Editing a nanobody against the copper chaperone PCu(A)C

The target is the copper chaperone PCu(A)C from Melioribacter, possibly a single domain of it: MKRILLLTIFLPLLINAQQSKLKIESAWARPAASGHNSALYMTISNTGDSEDTLYAAKSAAAQIVEIHETYKAGDDMMGMREVDHVEIAPESSVSFKPGGHHIMLIGATIDLKAGDTIKVDLFFRKNGKLTVEATVKSF

The binder is a nanobody, numbered sequentially rather than by an antibody scheme, and starts as: QVQLQESGGGLVQPGGSLRLSCAASGSSVIIDYMGWYRQPPGKQREWVATISRGGKEYYADSVKGRFAISRDNAKNTVYLQMNDLKPEDTAVYYCNAMYGEGQSWGQGTQVTVSS

In silico complex, binder last:
């Protein structure tokens, strides 16, 4: 009796690293005197094929830096609150704008005057740290 | 829209204590953050402490361990317990409230720490 030798071919699993490709655009901040509050607005675009997540922000320009959303607090009332994260889907963008998401800058450490530039570090789960240079705009 | 009224300022000796209060009034509104700022003589306004609606507390390093912020959400009132006061704590203290995309400031209350 011939024994049939079954050769099991183990193909190595090719793991394709999925990447988020983030771009921060139109970054600007409200003017504020030292000790006052400001906010950062921007557009975060993900041109990659995997989702990424903004989970923290830091800046030397403020004492407290938080990711916020605007929410409906009641009839014709809007509130703001800290959120733990913001997801940036693949092939999409998230706009941080008045009435939506923003980076809250509590207790400015210097005067933030129109024309100034401030640096804000954004922390993403996949892309890591991205430093944004935001222009302070007077409106 | 939201009006803020501070109280509890005054003259105190070094090592003394004061309790500041700030009540919000006006239209029915949800105030997500309340805080205290101060302006020392000849200096810019500086942040002191902030408290969220959920009770998360933040302090400037210069007051940490000496000051305690608290709030009563039902009364829309924030408090600042100031202990172990020092001459450098002399300032006009301002209440701040943050709601929606806006904020309001009180008119301020004078705190003077002097012998």
């Amino acid at each position: 009796m011939k024994r049939i030798l079954l050769l099991t071919i183990f193909l190595p699993l090719l793991i394709n690293a999925q990447q988020s490709k983030l771009k921060i655009e139109s970054a600007w901040a409200r003017p504020a005197a030292s000790g006052h509050n400001s906010a950062l607005y921007m557009t975060i675009s993900n041109t990659g094929d995997s989702e990424d997540t903004l989970y923290a922000a830091k800046s030397a320009a403020a004492q407290i830096v938080e990711i916020h959303e605007t929410y409906k607090a009641g009839d014709d009332m809007m509130g703001m609150r800290e959120v733990d994260h913001v997801e940036i889907a693949p092939e999409s963008s998230v706009s941080f704008k008045p009435g939506g998401h923003h980076i809250m800058l509590i207790g400015a450490t210097i005067d933030l005057k129109a024309g100034d530039t401030i640096k804000v570090d954004l922390f993403f789960r996949k892309n890591g740290k991205l430093t944004v240079e935001a222009t302070v705009k007077s409106f | 829209q939201v009006q803020l009224q501070e109280s509890g300022g005054g003259l105190v000796q070094p090592g003394g204590s004061l309790r500041l209060s700030c009540a919000a009034s006006g239209s029915s509104v949800i105030i997500d953050y309340m805080g205290w700022y101060r302006q020392p003589p000849g200096k810019q306004r500086e942040w002191v402490a902030t408290i969220s609606r959920g009770g998360k507390e933040y302090y400037a390093d210069s007051v940490k361990g000496r000051f305690a912020i608290s709030r009563d959400n039902a009364k829309n009132t924030v408090y600042l317990q100031m202990n172990d006061l020092k001459p450098e704590d002399t300032a006009v203290y301002y209440c701040n409230a943050m709601y929606g995309e806006g904020q309001s400031w009180g008119q301020g209350t004078q705190v003077t720490v002097s012998s």

All structures and binding outcomes here are computational estimates, and none has been measured.

The first step, Met98→Trp in the binder's CDR3, is predicted to weaken binding. Methionine lies against the target's Asn37, Met80 and Ile106. Tryptophan keeps Asn37 and Met80 but trades Ile106 for Met104, and the binder's Gln103 loses its hydrogen bond to the target's Asn37. A flexible chain probably fits this largely nonpolar patch better than a rigid double ring. The starting design remains the incumbent, the best design so far and the one that receives the next edit.

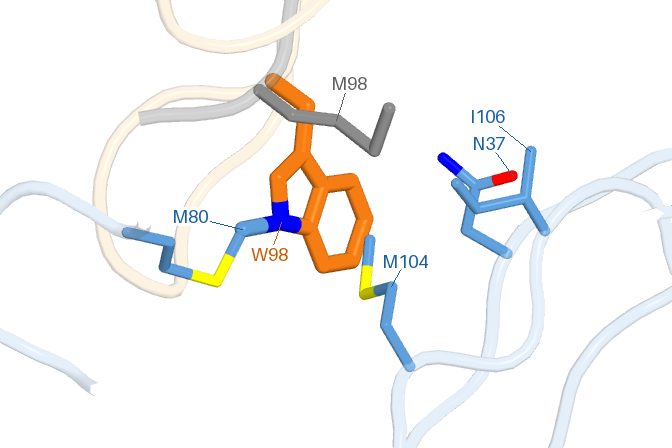
Met98→Trp beside the target's Asn37, Met80, Met104 and Ile106, with the old side chain in gray, the new one in orange and target residues in blue. The close-ups each come from a single predicted structure, whose polar contacts are dashed; the text counts only contacts that most of the models share.

Thr50→Pro, in CDR2, leaves predicted affinity about the same. Threonine only grazes the target's Ile106, and proline grazes both Ile64 and Ile106. Elsewhere, the binder's Ile30 reaches the target's Met77 and its Lys56 forms a salt bridge with the target's Glu66, while its Asp32 loses a hydrogen bond to the target's Tyr71. These shifts may cancel, and the edit is dropped.

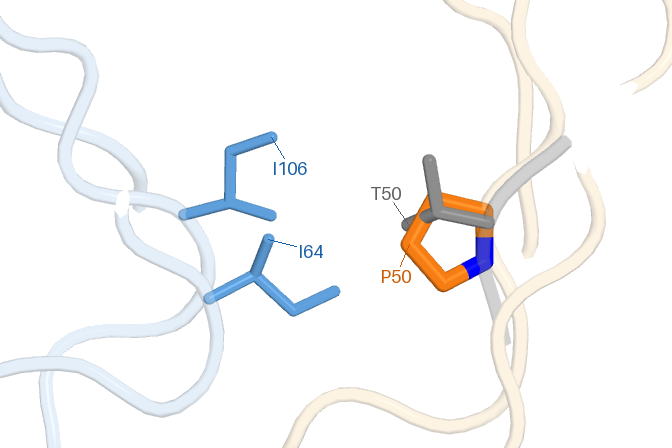
Thr50→Pro near the target's Ile64 and Ile106.

With Lys56→Asn, also in CDR2, the nanobody is predicted to bind more weakly. Lysine forms a salt bridge with the target's Glu82, which the shorter, neutral asparagine cannot reproduce. The variant has no reliable modelled placement, so its contacts are unknown, but losing the charge pair is a plausible cause. Lys56 stays.

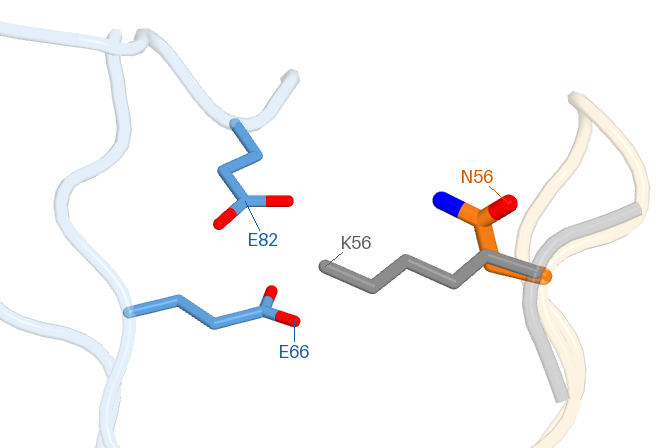
Lys56→Asn with the target's Glu66 and Glu82.

Met98→Phe is expected to reduce affinity. This complex cannot be modelled with confidence, so it is unclear what becomes of methionine's contacts with the target's Asn37, Met80 and Ile106. Taken with tryptophan, the result suggests that being hydrophobic is not enough here and that shape matters too. Methionine is retained.

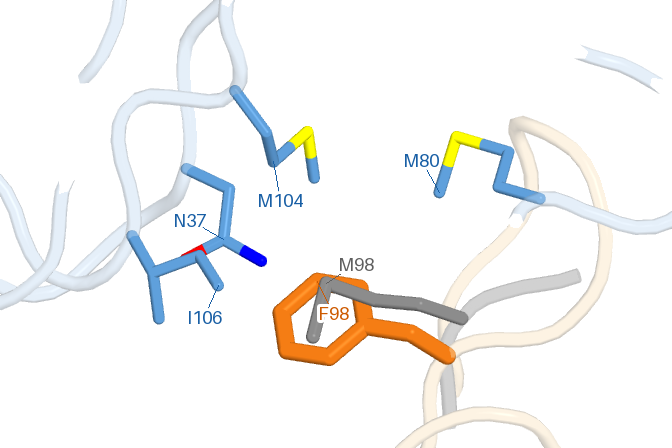
Met98→Phe among the target's Asn37, Met80, Met104 and Ile106.

Next door in CDR3, Tyr99→Trp makes no appreciable difference to predicted binding. Tyrosine brushes the target's Met78 and Met80, and tryptophan brushes only Met78. Neither ring is well engaged, which may be why enlarging it achieves so little. The incumbent stands.

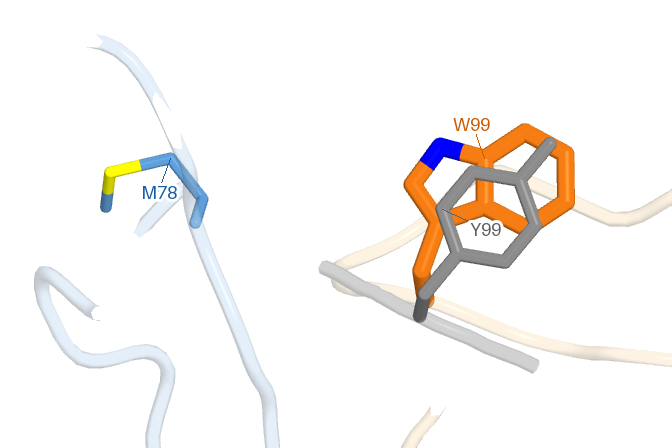
Tyr99→Trp near the target's Met78.

The step Ser28→Thr + Asp32→Ala + Tyr58→Arg is predicted to bind about as tightly as the incumbent. In CDR1, residue 28 skims the target's Met77 before and after. Asp32 hydrogen-bonds to the target's Tyr71 and the backbone of Met80 and rests against Tyr71, Gly79 and Met80, whereas alanine keeps only the packing with Met80. In CDR2, Tyr58 contacts the target's Ile64 and hydrogen-bonds to Glu66, while arginine lies against both and forms salt bridges with Glu66 and Glu82. The binder's Ile30 and Trp47 also pick up the target's Met77 and Ile106, respectively. A gain at 58 could be masking a loss at 32, but this step cannot separate them. None of the edits is kept.

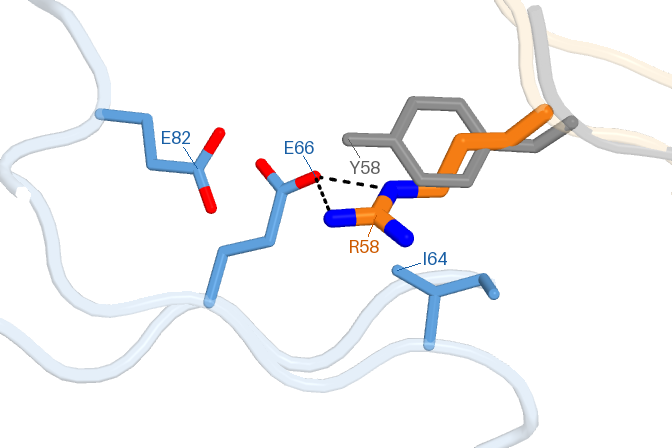
Tyr58→Arg with the target's Ile64, Glu66 and Glu82.

Tyr58→Lys on its own is predicted to strengthen binding greatly. Lysine gives up tyrosine's contact with the target's Ile64, lies along Glu66 and forms salt bridges with Glu66 and Glu82. Placing a positive charge between these carboxylates, where there was a neutral ring, is the likely source of the gain. The surroundings adjust as well. The binder's Tyr33 exchanges hydrogen bonds to the target's Glu66 and His68 for one to the backbone of Glu82, its Ile30 reaches the target's Met77, and its Tyr37 shifts its packing from the target's Gly35 to Asn37. This variant becomes the incumbent.

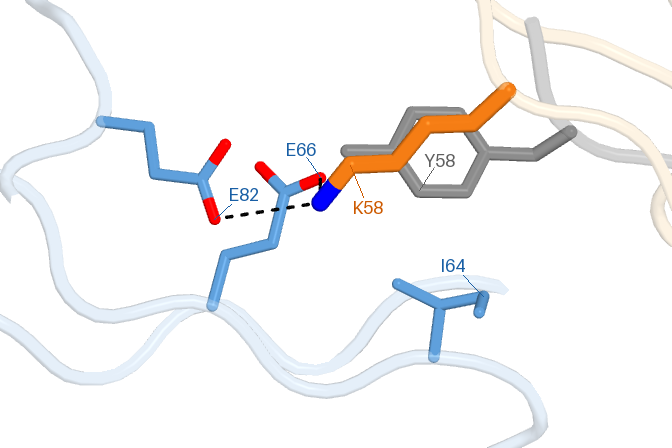
Tyr58→Lys with the target's Ile64, Glu66 and Glu82.

Asp32→Phe + Glu101→Ser + Gln103→Tyr is expected to reduce affinity sharply. In the incumbent, Asp32 hydrogen-bonds to the target's Tyr71 and Met80 backbone. In CDR3, Glu101 has no stable contact and Gln103 hydrogen-bonds to the target's Asn37. No dependable arrangement emerges for the variant. Phenylalanine cannot make aspartate's hydrogen bonds, and either new ring might crowd the interface, but no single edit can be blamed. All are discarded.

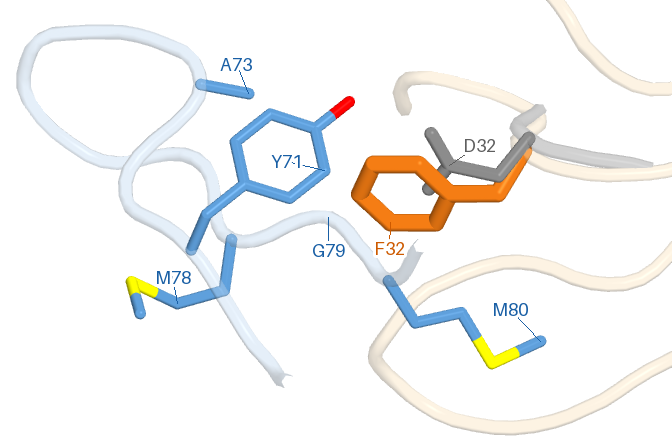
Asp32→Phe, laid onto the earlier design's pose, with the target's Tyr71, Gly79 and Met80.

Much weaker binding is predicted for Asn96→Arg in CDR3. Asparagine makes only glancing contact with the target's Asn37, and the arginine variant cannot be placed with any certainty. The site may lack room for a long, charged side chain, though the contacts do not establish this. Asn96 stays.

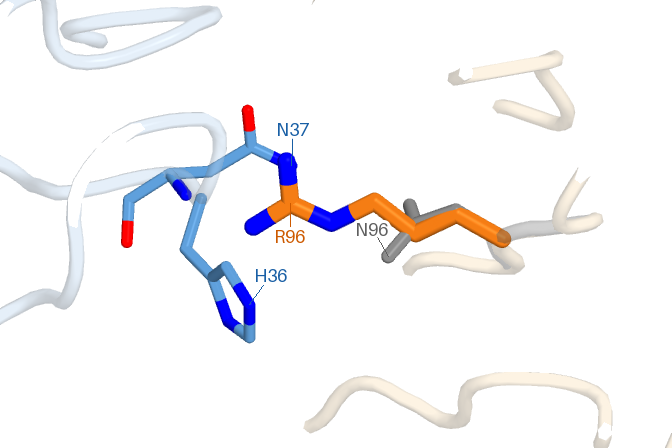
Asn96→Arg, laid onto the earlier design's pose, near the target's His36 and Asn37.

Asp32→Ser + Arg53→Leu + Glu101→Asp is expected to enhance affinity. Serine lets go of the target's Tyr71 and Gly79 but still sits against Met80 and hydrogen-bonds to its backbone. In CDR2, Arg53 has no lasting contact, and leucine lightly touches the target's Tyr71. Residue 101 stays unengaged. The binder's Tyr33 also regains its hydrogen bonds to the target's Glu66 and His68. A small hydroxyl side chain seems sufficient at 32, but the credit belongs to the set, which is carried forward whole as the new incumbent.

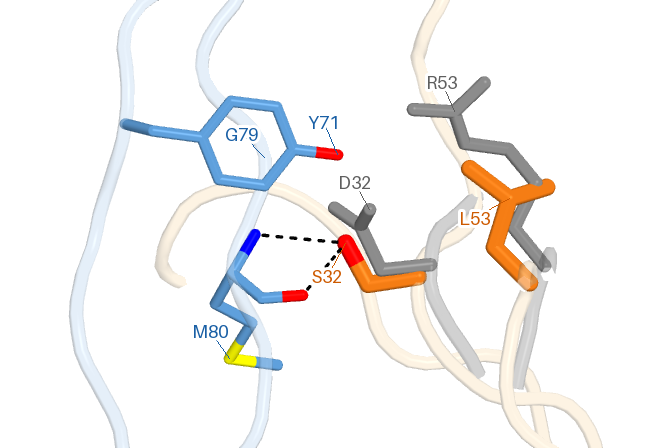
Asp32→Ser + Arg53→Leu with the target's Tyr71, Gly79 and Met80.

After Ser32→Met + Lys58→Tyr + Gln103→Asn, the nanobody is predicted to bind far more weakly. The edits remove the hydroxyl available to the target's Met80 backbone, take away the charge that pairs with Glu66 and Glu82, and shorten the side chain that reaches Asn37. The variant's own contacts cannot be reliably modelled. Reversing the favorable lysine edit is an obvious suspect, although the others may contribute. The incumbent is unchanged.

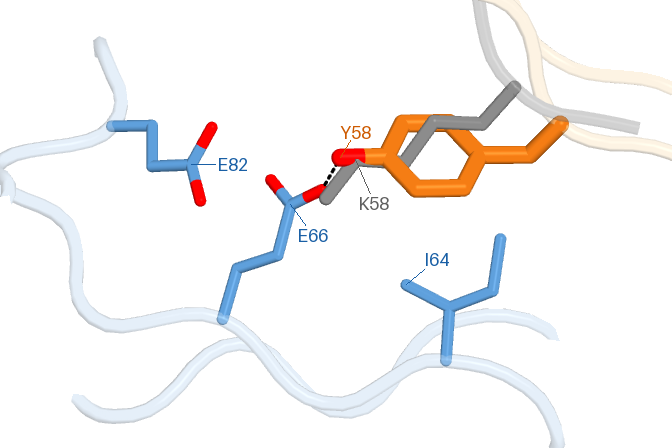
Lys58→Tyr with the target's Ile64, Glu66 and Glu82.

Ile30→Gln + Ser32→Arg + Leu53→Ala is predicted to weaken binding severely. In CDR1, Ile30 nestles against the target's Ala73, Met77 and Gly79, a nonpolar surface that may suit glutamine poorly. Arginine is far larger than the serine bonded to the target's Met80 backbone, and alanine shortens the leucine that brushes Tyr71. With no trustworthy model of the complex, the cause stays open, and the set is rejected. Every variant with a large residue at 32 has fared badly, though always alongside other edits.

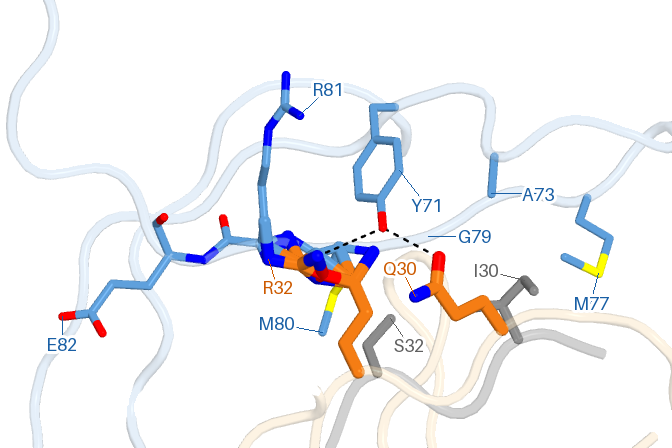
Ser32→Arg + Ile30→Gln with the target's Tyr71, Ala73, Met77, Gly79 and Met80.

Tyr33→Lys, in CDR1, is predicted to make the nanobody bind more tightly. Tyrosine rests on the target's His68 and hydrogen-bonds to Glu66, His68 and the backbone of Glu82. Lysine replaces all this with a salt bridge to Glu66 and packing against Ile106. The binder's Met98 also regains the target's Ile106, while its Ile30 loses the target's Ala73. Lysine plausibly suits this spot because its charged tip meets the acid while its hydrocarbon stem covers a nonpolar neighbor, and that seems to outweigh the lost hydrogen bonds. The edit joins the incumbent.

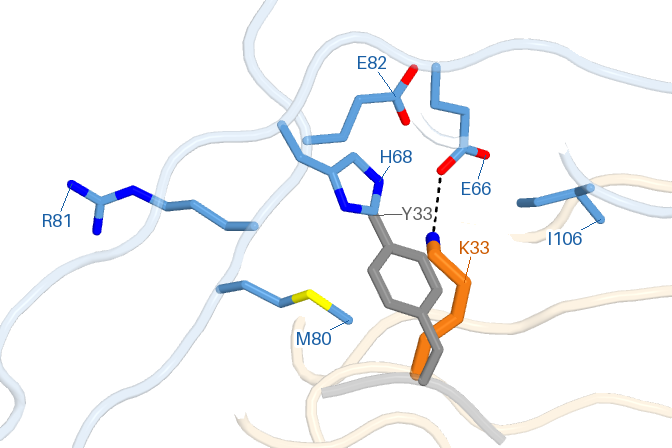
Tyr33→Lys with the target's Glu66, His68, Glu82 and Ile106.

A large drop in affinity is expected from Lys58→His. Histidine contacts the target's Ile64 but loses the salt bridges to Glu66 and Glu82, and renewed contact between the binder's Ile30 and the target's Ala73 does not compensate. Histidine is shorter than lysine and mostly uncharged at neutral pH, so this lone edit supports the inference that position 58 needs both reach and charge. Lysine is kept.

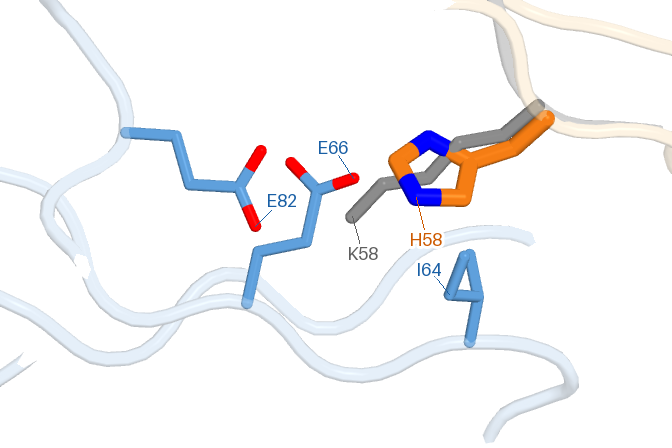
Lys58→His with the target's Ile64, Glu66 and Glu82.

Ile31→Phe, in CDR1, leaves predicted binding essentially level. Neither side chain holds a contact with the target, and the neighboring Ile30 slips away from the target's Gly79. Added hydrophobic bulk presumably offers little when it has nothing to cover. The edit is not adopted.

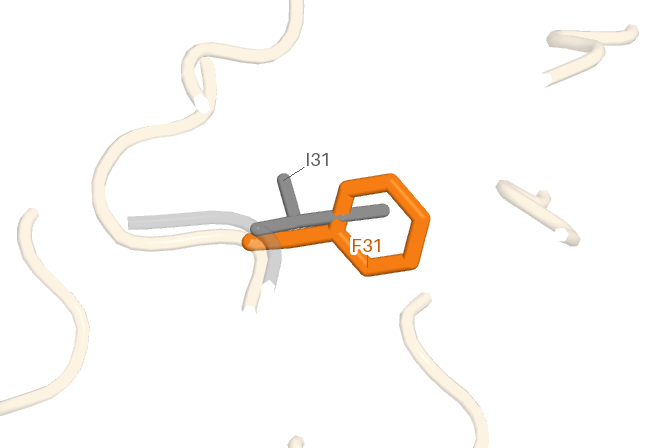
Ile31→Phe, with no target residue close enough to be drawn.

For Gln103→Glu, expected affinity hardly moves. Both side chains hydrogen-bond to the target's Asn37, and the binder's Ile30 picks up the target's Ala73. Glutamate has glutamine's length and can still accept a hydrogen bond, which probably explains the tolerance. The incumbent keeps Gln103.

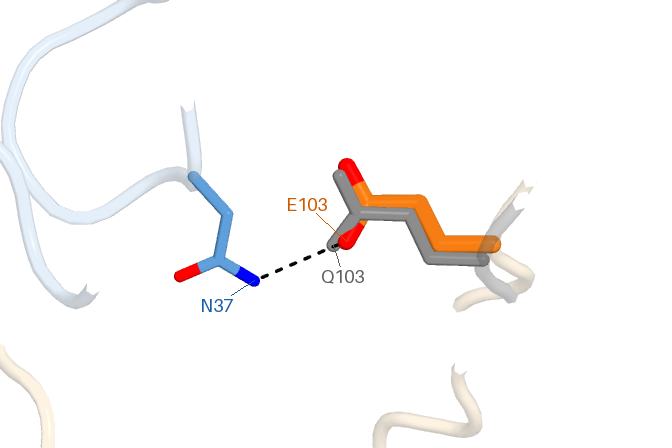
Gln103→Glu beside the target's Asn37.

Met98→Trp, now made on the current incumbent, is again predicted to weaken binding. Here methionine contacts the target's Asn37, Met80, Met104 and Ile106, and tryptophan holds all but Ile106. Losing that same contact in both backgrounds strengthens the case that the flexible chain follows this surface better. Met98 remains.

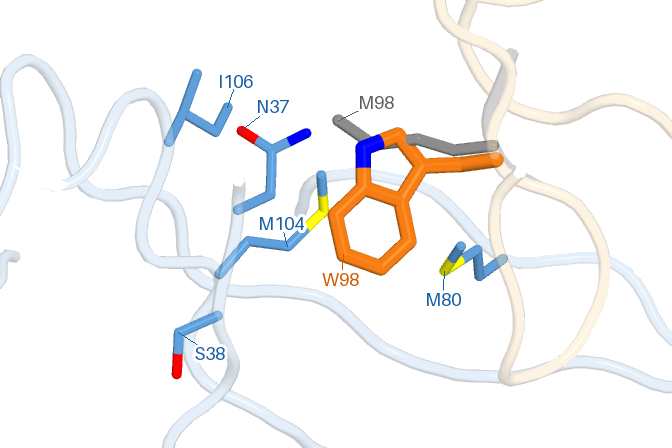
Met98→Trp with the target's Asn37, Met80, Met104 and Ile106.

Asn96→Leu is expected to reduce affinity substantially. Leucine, like asparagine, only skims the target's Asn37, and the binder's Ile30 swaps the target's Gly79 for Ala73. These small changes do not explain so large a loss. Since arginine also fares badly, the compact polar amide may matter for local fit or loop shape. The edit is discarded.

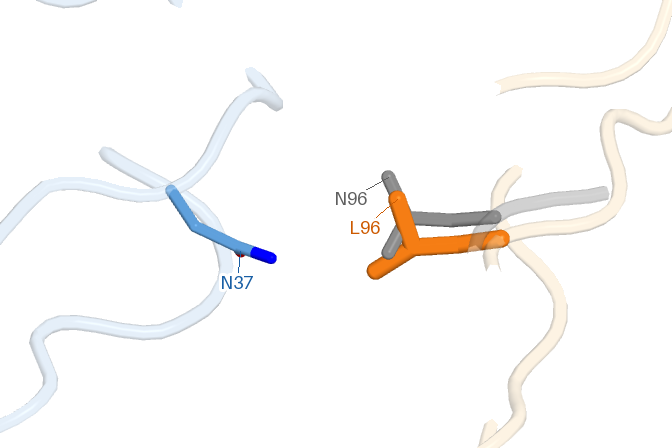
Asn96→Leu near the target's Asn37.

The best design overall carries Asp32→Ser + Tyr33→Lys + Arg53→Leu + Tyr58→Lys + Glu101→Asp. It has a confidently modelled interface and is predicted to bind far more tightly than the starting nanobody.

Its sequence is: QVQLQESGGGLVQPGGSLRLSCAASGSSVIISKMGWYRQPPGKQREWVATISLGGKEKYADSVKGRFAISRDNAKNTVYLQMNDLKPEDTAVYYCNAMYGDGQSWGQGTQVTVSS

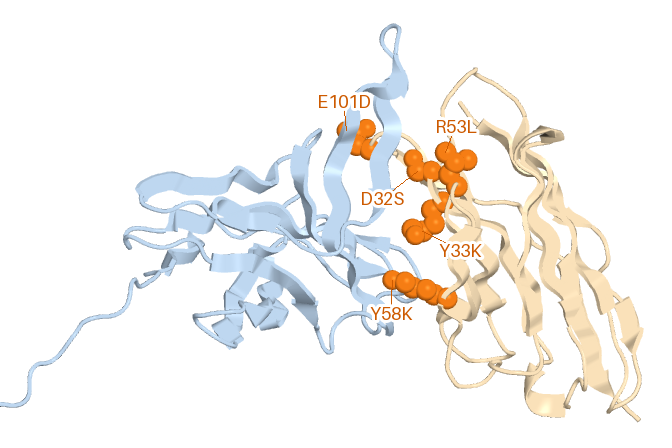
The whole final complex, with the target in pale blue, the binder in pale orange and side chains that differ from the start as orange spheres.

Above all, the predictions favor positive charge facing the target's Glu66 and Glu82, supplied by the binder's Lys33, Lys56 and Lys58. They also favor a flexible methionine at binder position 98, lying across the target's Asn37, Met80, Met104 and Ile106. Less directly, they support a small residue such as serine at 32 to meet the target's Met80 backbone, and a nonpolar one such as isoleucine at 30 against the target's Met77 and Gly79. Near the target's Asn37, they favor keeping asparagine at binder position 96 and accept glutamine or glutamate at 103.

The unedited framework completes the modelled interface: the binder's Tyr37 meets the target's Asn37, its Gln44, Arg45 and Trp105 lie along the target's Ser34 to His36, and its Trp47 covers the target's Gln63, Ile64 and Ile106. The predictions argue against neutral replacements for the lysines, aromatic rings at 98, arginine or leucine at 96 and, more tentatively, bulk at 32. Larger side chains at the peripheral positions 31 and 99 bring no expected benefit.